Designing a nanobody against the KDM5B ARID domain

The target is the ARID domain of mouse lysine-specific demethylase 5B (KDM5B).

Target sequence: TRVKLNFLDQIAKYWELQGSTLKIPHVERKILDLFQLNKLVAEEGGFAVVCKDRKWTKIATKMGFAPGKAVGSHIRGHYERILNPYNLFLS

Starting nanobody, numbered sequentially along the chain: EVQLVESGGGLVQPGRSLTLSCAASGFTISTYMMGWYRQAPGKQRELVAAILGDVELYADSVKGRFTISRDNAKNSIYLQMNSLRPEDTALYYCAARDKRSRTMYWGQGTQVTVSS

Backbone model:
Amino acid sequence: TRVKLNFLDQIAKYWELQGSTLKIPHVERKILDLFQLNKLVAEEGGFAVVCKDRKWTKIATKMGFAPGKAVGSHIRGHYERILNPYNLFLS
Amino acid sequence: EVQLVESGGGLVQPGRSLTLSCAASGFTISTYMMGWYRQAPGKQRELVAAILGDVELYADSVKGRFTISRDNAKNSIYLQMNSLRPEDTALYYCAARDKRSRTMYWGQGTQVTVSS
Repeated sequence: TRVKLNFLDQIAKYWELQGSTLKIPHVERKILDLFQLNKLVAEEGGFAVVCKDRKWTKIATKMGFAPGKAVGSHIRGHYERILNPYNLFLS
Repeated sequence: EVQLVESGGGLVQPGRSLTLSCAASGFTISTYMMGWYRQAPGKQRELVAAILGDVELYADSVKGRFTISRDNAKNSIYLQMNSLRPEDTALYYCAARDKRSRTMYWGQGTQVTVSS
């Protein structure tokens, strides 16, 4: 959608401003949907809340990944590396 | 010594324009991420616009109304603010970040007040 494309463009620009190139990771051989991930984390109350309430597996399931602790940890790591700095930069 | 000196703030009516300037000394802006942040009373400081090389990034609230620019010969950046609104009222800061160290340098700020 137009909103998703605008979001991805802003993330790519943010990382370019930081001297890096955005490389969208794969999780379980699927391209990680950064827009959906950012939206779901925001809906749960933000990164700190998701970590505190241990909801990374819930988010992974909502994104269509099979149940498992490893997938939740991988998604948390990608959020923390890619999206969290962007969201903090905006504030 | 790194210095950032903002100018161009003032009181203007809604719908009008202002241009902010930021003169940098002690470093060459072409290798830094340069930006404008603002802080309104009772709010957290927020990004307005940033520039590095040919890449520009804007807050959603100002996109289409504000334009950041850079003049490497004058070692300066600018913020053209069009169609100003009361909610744009804030203290505007120039900022510079070395992309390698991530150290942020800040100016003292210039006040922009948009009111009837």

All structures and outcomes described here are computed predictions rather than measurements, and real binding may differ.

Candidate 1 makes L52I and V55L in CDR2, the binder's second complementarity-determining loop, and predicted binding is as poor as at the start. Both mutations are conservative: one moves a branch in a hydrophobic side chain, and the other adds a carbon. Neither this candidate nor the starting design can be placed reliably on the target, so there are no contacts to compare. The starting design remains the best design so far.

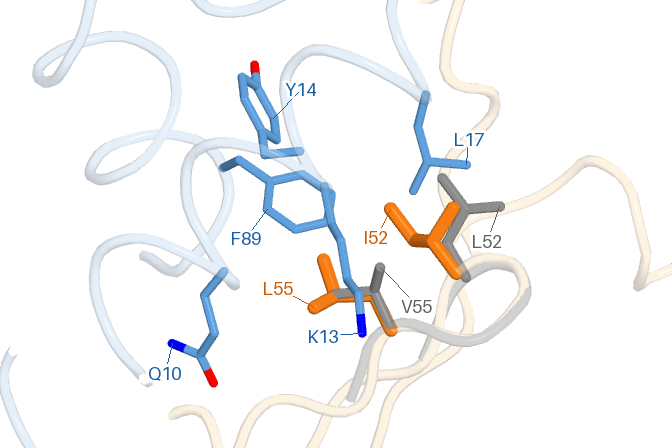
Binder mutations L52I and V55L with target Q10, K13, Y14, L17 and F89, the old binder overlaid on the new pose; old side chains are gray, new ones orange and target residues blue. Throughout, dashed lines are the polar contacts of just the one model drawn; some don't hold up in repeat predictions, and the text doesn't count them.

Candidate 2 carries L57K and Y58T, also in CDR2, and is no better by the score. A hydrophobic side chain becomes a positively charged one, and its aromatic neighbor becomes small and polar. This more water-friendly stretch gives the binder no definite place on the target, and the mutations are dropped.

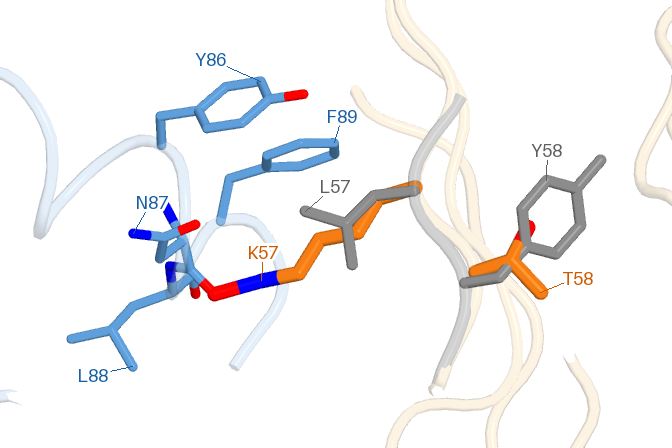
Binder mutations L57K and Y58T with target Y86, N87, L88 and F89, the old binder overlaid on the new pose.

Candidate 3 combines A50L and V55F, which leave predicted binding equally poor. Both add hydrophobic bulk to CDR2. Larger side chains can bury more surface when there is a matching hollow to fill, but no dependable fit emerges here, and neither is kept.

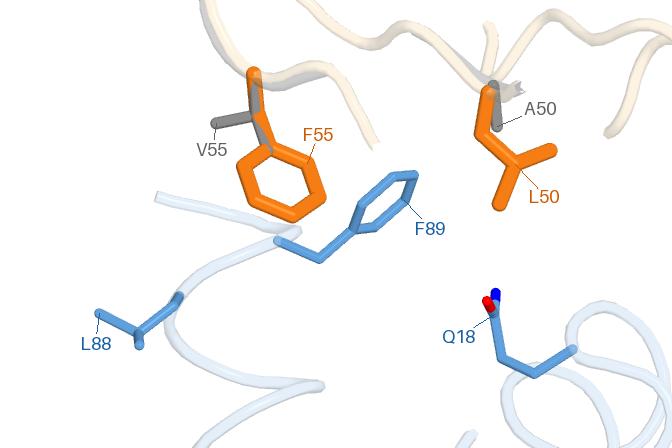
Binder mutations A50L and V55F with target Q18, L88 and F89, the old binder superimposed on the new pose.

Candidate 4 pairs M33Q in CDR1 with L57V in CDR2, and no gain in affinity is expected. Glutamine offers a polar amide at about the reach of methionine, while valine shortens the hydrophobic side chain at 57. The binder's placement stays uncertain, so the starting design stands.

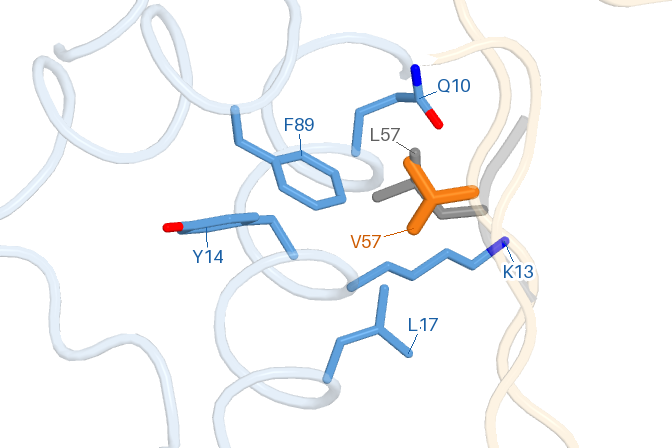
Binder mutation L57V with target Q10, K13, Y14, L17 and F89.

Candidate 5 introduces M33S in CDR1 and K99S in CDR3; by the score, it fares as poorly as the start. Two long, flexible side chains give way to small hydroxyl-bearing ones, and a positive charge goes. The trimmed loops yield no trustworthy complex, and both mutations are set aside.

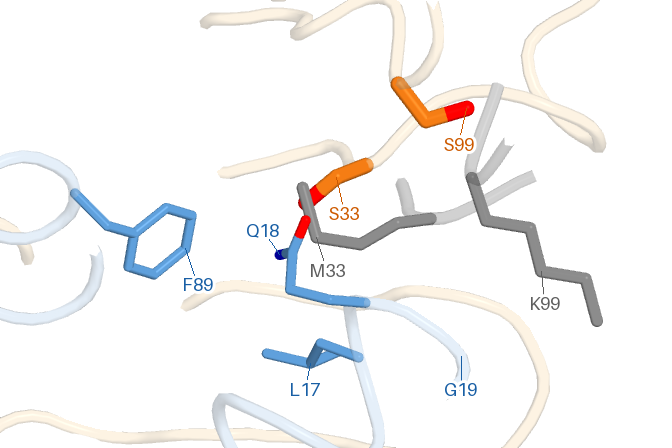
Binder mutations M33S and K99S with target L17, Q18, G19 and F89.

Candidate 6, with I51Y in CDR2 and R97Q in CDR3, leaves predicted binding no stronger. Tyrosine brings an aromatic ring to an aliphatic position, and glutamine removes a charge while retaining the ability to form hydrogen bonds. With no reliable arrangement to inspect, neither residue can be assigned a role, and neither is retained.

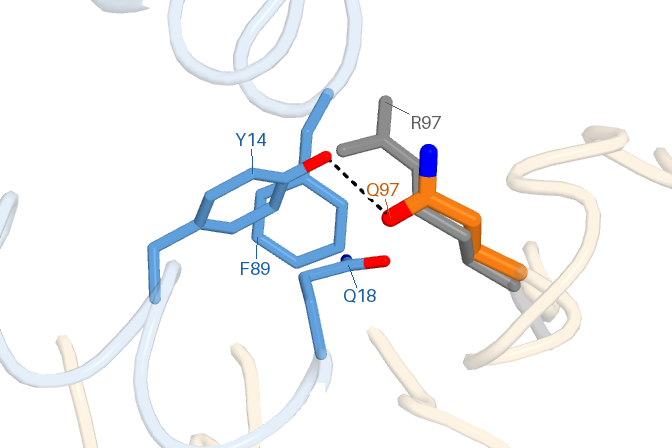
Binder mutation R97Q with target Y14, Q18 and F89, the old binder overlaid on the new pose.

Candidate 7 makes V55Q in CDR2 and K99N in CDR3, and it matches the poor starting design by the score. Neutral amides replace a hydrophobic residue and a charged one. Amides need well-positioned partners to contribute, and the prediction remains too uncertain to identify any. The starting design is still the best design so far.

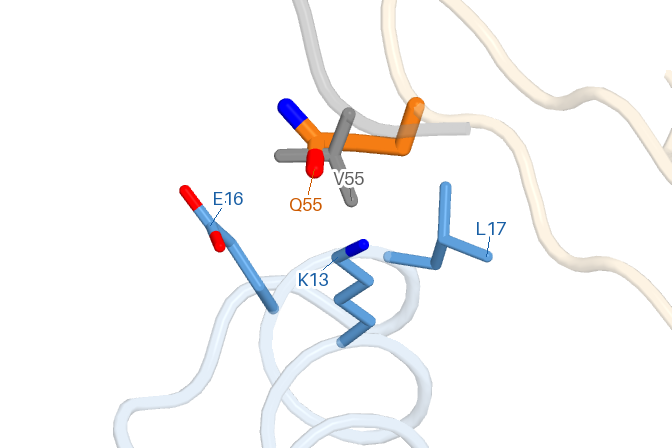
Binder mutation V55Q with target K13, E16 and L17.

Candidate 8 carries E56T in CDR2 and M104R in CDR3, and predicted binding is far stronger. The binder now has a defined position, in which its T56 grazes target K13 and its R104 forms a hydrogen bond to the backbone of target S91, the last residue of the chain. Arginine can donate hydrogen bonds to exposed backbone oxygens, which the methionine side chain cannot. Removing the glutamate may also ease repulsion from target E16, which lies against the neighboring binder V55. Either mutation could be responsible, and both are carried forward in the new best design so far.

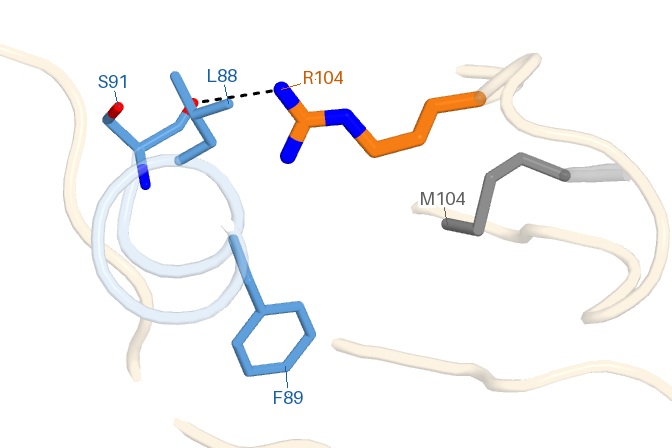
Binder mutation M104R with target L88, F89 and S91.

Candidate 9 combines V55T with the reversal R104M, a pair expected to reduce affinity. Binder V55 rests against target E16 and L17; threonine keeps those contacts, reaches target K13 and adds a hydrogen bond to E16. Methionine at 104, however, loses the bond to target S91 and finds no lasting partner. Binder framework residues Y37 and R45 also let go of S91, although binder K63 gains contact with target Q10. This suggests that R104 helps secure the target's chain end, but the effect of V55T cannot be separated out. Neither mutation is kept.

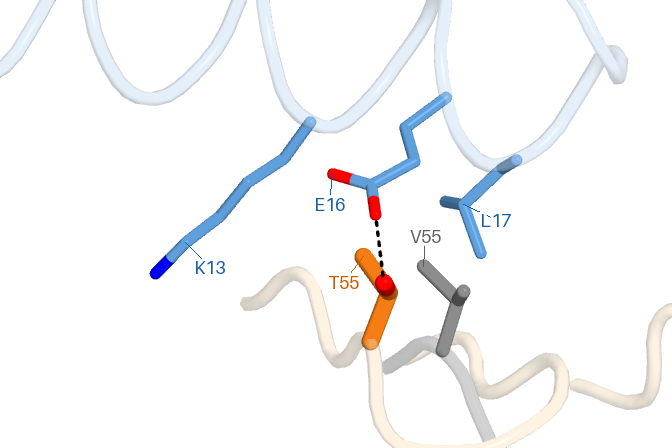
Binder mutation V55T with target K13, E16 and L17.

Candidate 10 makes M33Y and R97Q, with little change in predicted binding. Binder M33 lies against target L17 and F89, whereas tyrosine keeps L17 and exchanges F89 for packing and a hydrogen bond with target Q18. At binder position 97, a faint contact shifts from Q18 to F89. Binder L57 moves from L17 to F89, and binder K63 gains a salt bridge with target D9. Binder R104 gains a backbone bond to target L88, while R45 loses its bond to target S91. The gains and losses may roughly cancel, and candidate 8 remains the best design so far.

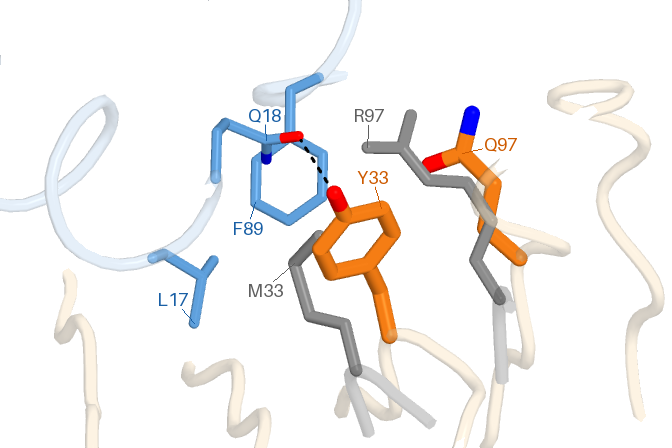
Binder mutations M33Y and R97Q with target L17, Q18 and F89.

Candidate 11, carrying L57D and A59T in CDR2, is far inferior by the score. Beforehand, binder L57 nestles against target K13, Y14 and L17 on one face of a helix, and binder A59 just brushes target Q10. Afterward, the binder has no reliable placement. A likely cause is the cost of burying a charged aspartate against a largely hydrophobic surface, though the added bulk at 59 may contribute. Both mutations are discarded.

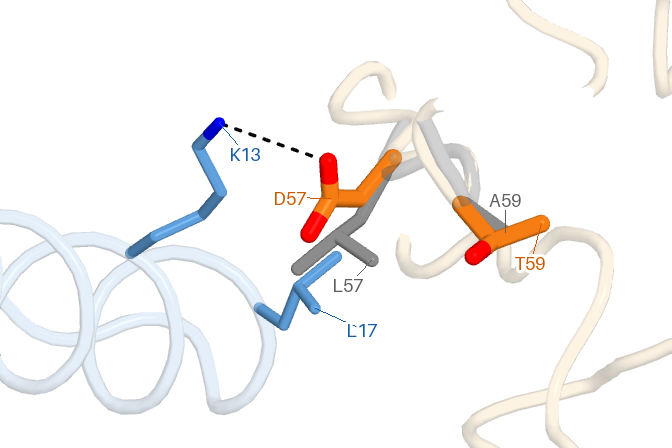
Binder mutations L57D and A59T with target K13 and L17, the old binder superimposed on the new pose.

Candidate 12 pairs V55Y with L57V, and predicted binding is much weaker. The original binder residues share target L17, with V55 also meeting target E16 and L57 meeting target K13 and Y14. With the mutations, the complex is no longer well defined. Tyrosine may be too large for the space beside the helix, valine may be too short to replace leucine, or both. Neither is carried forward.

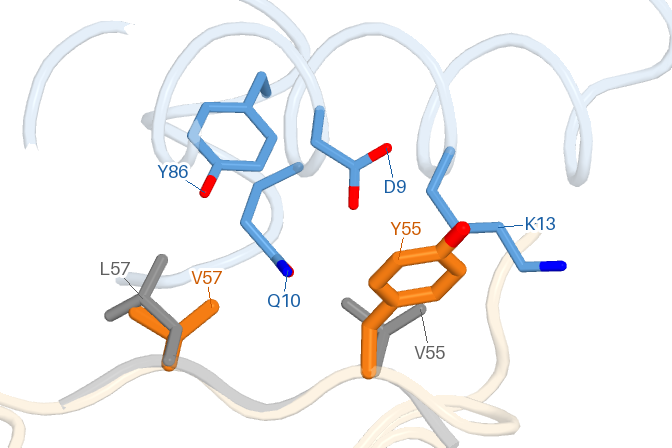
Binder mutations V55Y and L57V with target D9, Q10, K13 and Y86, the old binder overlaid on the new pose.

Candidate 13 makes V55Y together with Y58T, and this is expected to reduce affinity sharply. The defined complex disappears even though binder L57 is intact. Binder Y58 had a backbone hydrogen bond to target Q10, which threonine could in principle keep, although a different side chain may alter the local shape. Tyrosine at 55 is common to this loss and the previous one, making it a suspect, but it is not tested alone. Candidate 8 stands.

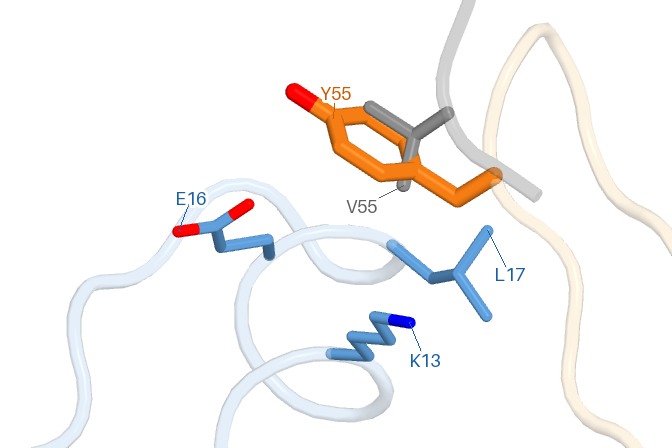
Binder mutation V55Y with target K13, E16 and L17.

Candidate 14 introduces I29V in CDR1 and R97T in CDR3, and it is far superior by the score. Direct contacts explain little: binder position 29 has no persistent contact before or after, and position 97 only trades a light touch on target Q18 for one on target F89. The gains appear nearby, where binder M33 and K99 now meet target Q18 and binder R102 leans on target P85. The compact threonine may let the loops settle closer than arginine or the earlier glutamine does, but I29V could also be reshaping CDR1. Both mutations enter the new best design so far.

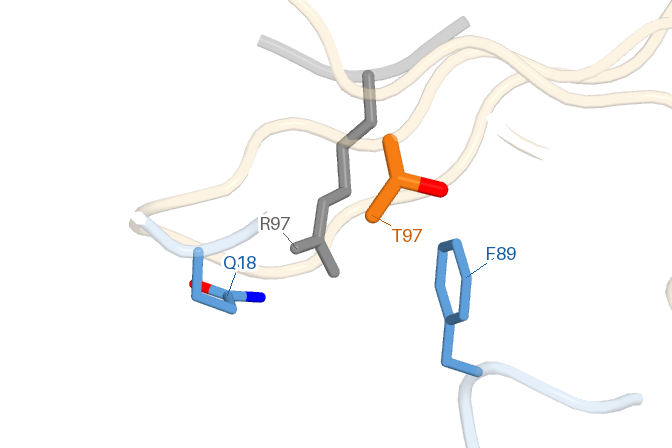
Binder mutation R97T with target Q18 and F89.

Candidate 15 carries M33I and T97G, and expected affinity stays about the same. Isoleucine preserves the packing of binder M33 on target L17 and F89 but misses Q18, while glycine gives up the marginal contact with F89. Binder L57 loses target L17, binder R102 loses target P85, and binder R104 loses a bond it had been making to the backbone of target L88. The contacts do not explain why these losses cost so little. Candidate 14 is retained.

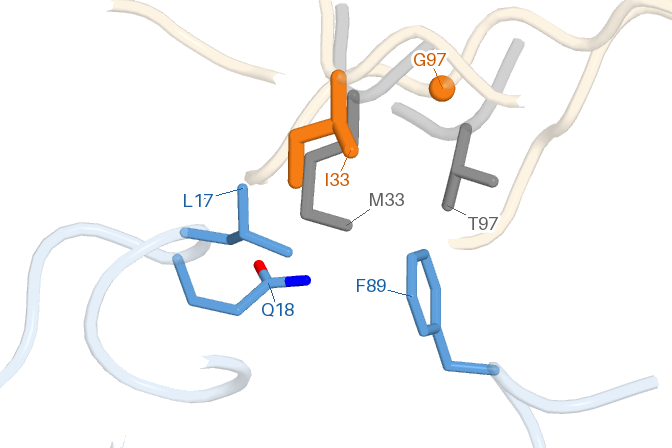
Binder mutations M33I and T97G with target L17, Q18 and F89.

Candidate 16 makes M33Q and T97L and is roughly level with the best design so far by the score. Binder Q33 stays on target L17, leaves F89 and forms a hydrogen bond to Q18, while binder L97 has no stable contact. Binder K99 gains a bond to the backbone of Q18, binder L57 exchanges target Q10 and L17 for F89, and binder L52 loses L17. New polar contacts may offset the lost packing, but neither mutation is adopted.

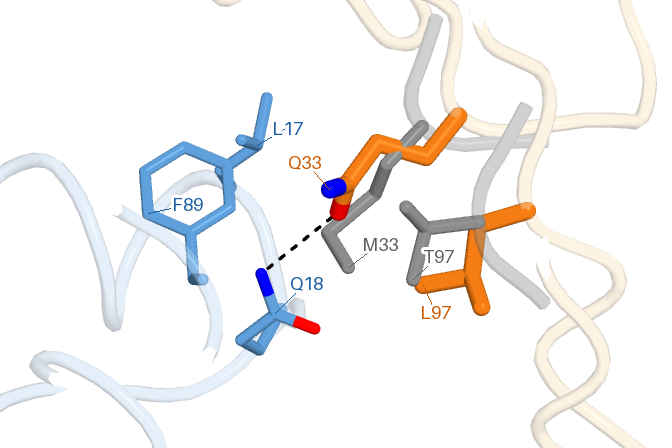
Binder mutations M33Q and T97L with target L17, Q18 and F89.

Candidate 17 changes CDR3 with K99T and R102I, and predicted binding becomes far weaker. Binder K99 had rested on target Q18, which threonine scarcely reaches, and binder R102 on target P85, which isoleucine no longer holds. Binder M33 also loses Q18, and binder Y37 and R45 release target S91, although binder L57 gains target F89. Lysine and arginine provide long stems for packing as well as charge, so shorter, branched residues may simply fall short. Reach and charge change together at both positions, leaving the cause open. Both mutations are dropped.

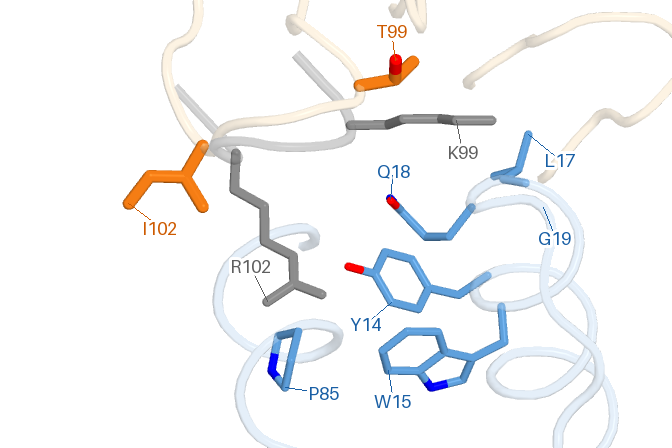
Binder mutations K99T and R102I with target Y14, W15, L17, Q18, G19 and P85.

Candidate 18 combines L52G in CDR2 with T103R in CDR3, which together are expected to enhance affinity. Binder L52 had pressed against target L17, and glycine only skims it. Position 103 makes no lasting target contact as either residue, and binder K99 loses its packing on target Q18. The contacts therefore do not explain the gain. Glycine might relax CDR2, or arginine might alter the shape or electrostatics of CDR3, but both ideas are conjecture. The two mutations are kept.

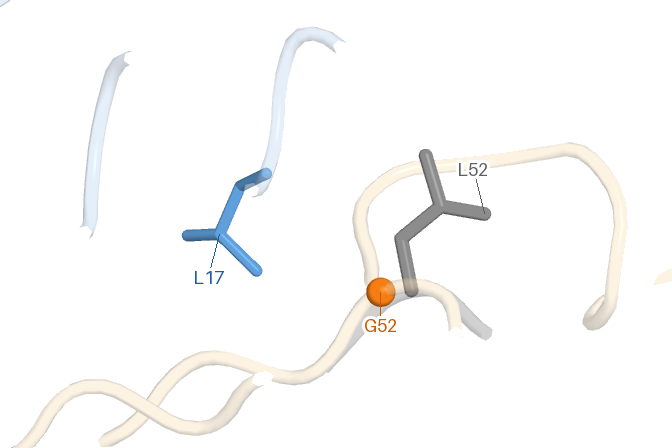
Binder mutation L52G with target L17.

Candidate 18 is the best design overall, carrying I29V, L52G, E56T, R97T, T103R and M104R. Its predicted binding is far stronger than that of the starting design, and its interface is modelled with confidence.

Final sequence: EVQLVESGGGLVQPGRSLTLSCAASGFTVSTYMMGWYRQAPGKQRELVAAIGGDVTLYADSVKGRFTISRDNAKNSIYLQMNSLRPEDTALYYCAATDKRSRRRYWGQGTQVTVSS

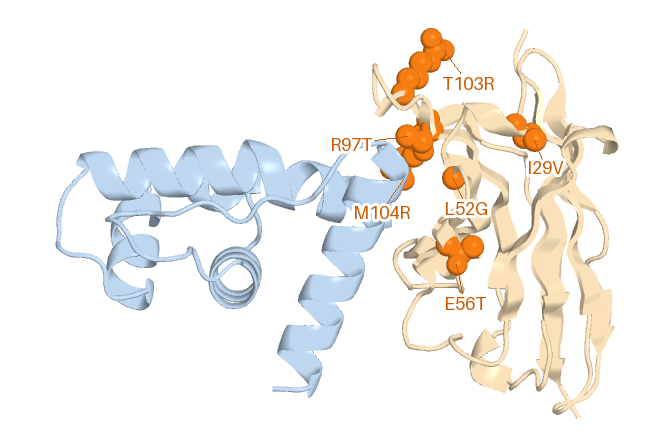
The whole final complex, with the target pale blue, the binder pale orange and side chains that differ from the start as orange spheres.

The predictions favor a binder that covers target L17 and F89 with medium and small hydrophobic side chains. Binder M33 spans both and reaches target Q18. Binder V55 and L57 lie along the target helix bearing Q10, K13, E16 and L17, while binder L47 and A50 meet F89. Hydrogen bonds surround this patch. Binder Y37, R45, R104 and the backbone of L47 hold the target backbone from L88 to S91, where a long donor such as arginine appears to suit position 104. On the other side, binder D60 and K63 bond to target N6, and binder Y58 makes a backbone hydrogen bond to target Q10.

In the binder's loops, the predictions also favor threonine at 56 and 97, long basic residues at 99 and 102, and V29, G52 and R103, though all of these are judged in paired mutations. Position 33 appears tolerant, since tyrosine, isoleucine and glutamine each keep contact with target L17. The changes to avoid, with the same caution about pairs, are a bulky aromatic at 55, an acidic or shorter residue at 57, short neutral residues at 99 and 102 together, and a return to methionine at 104.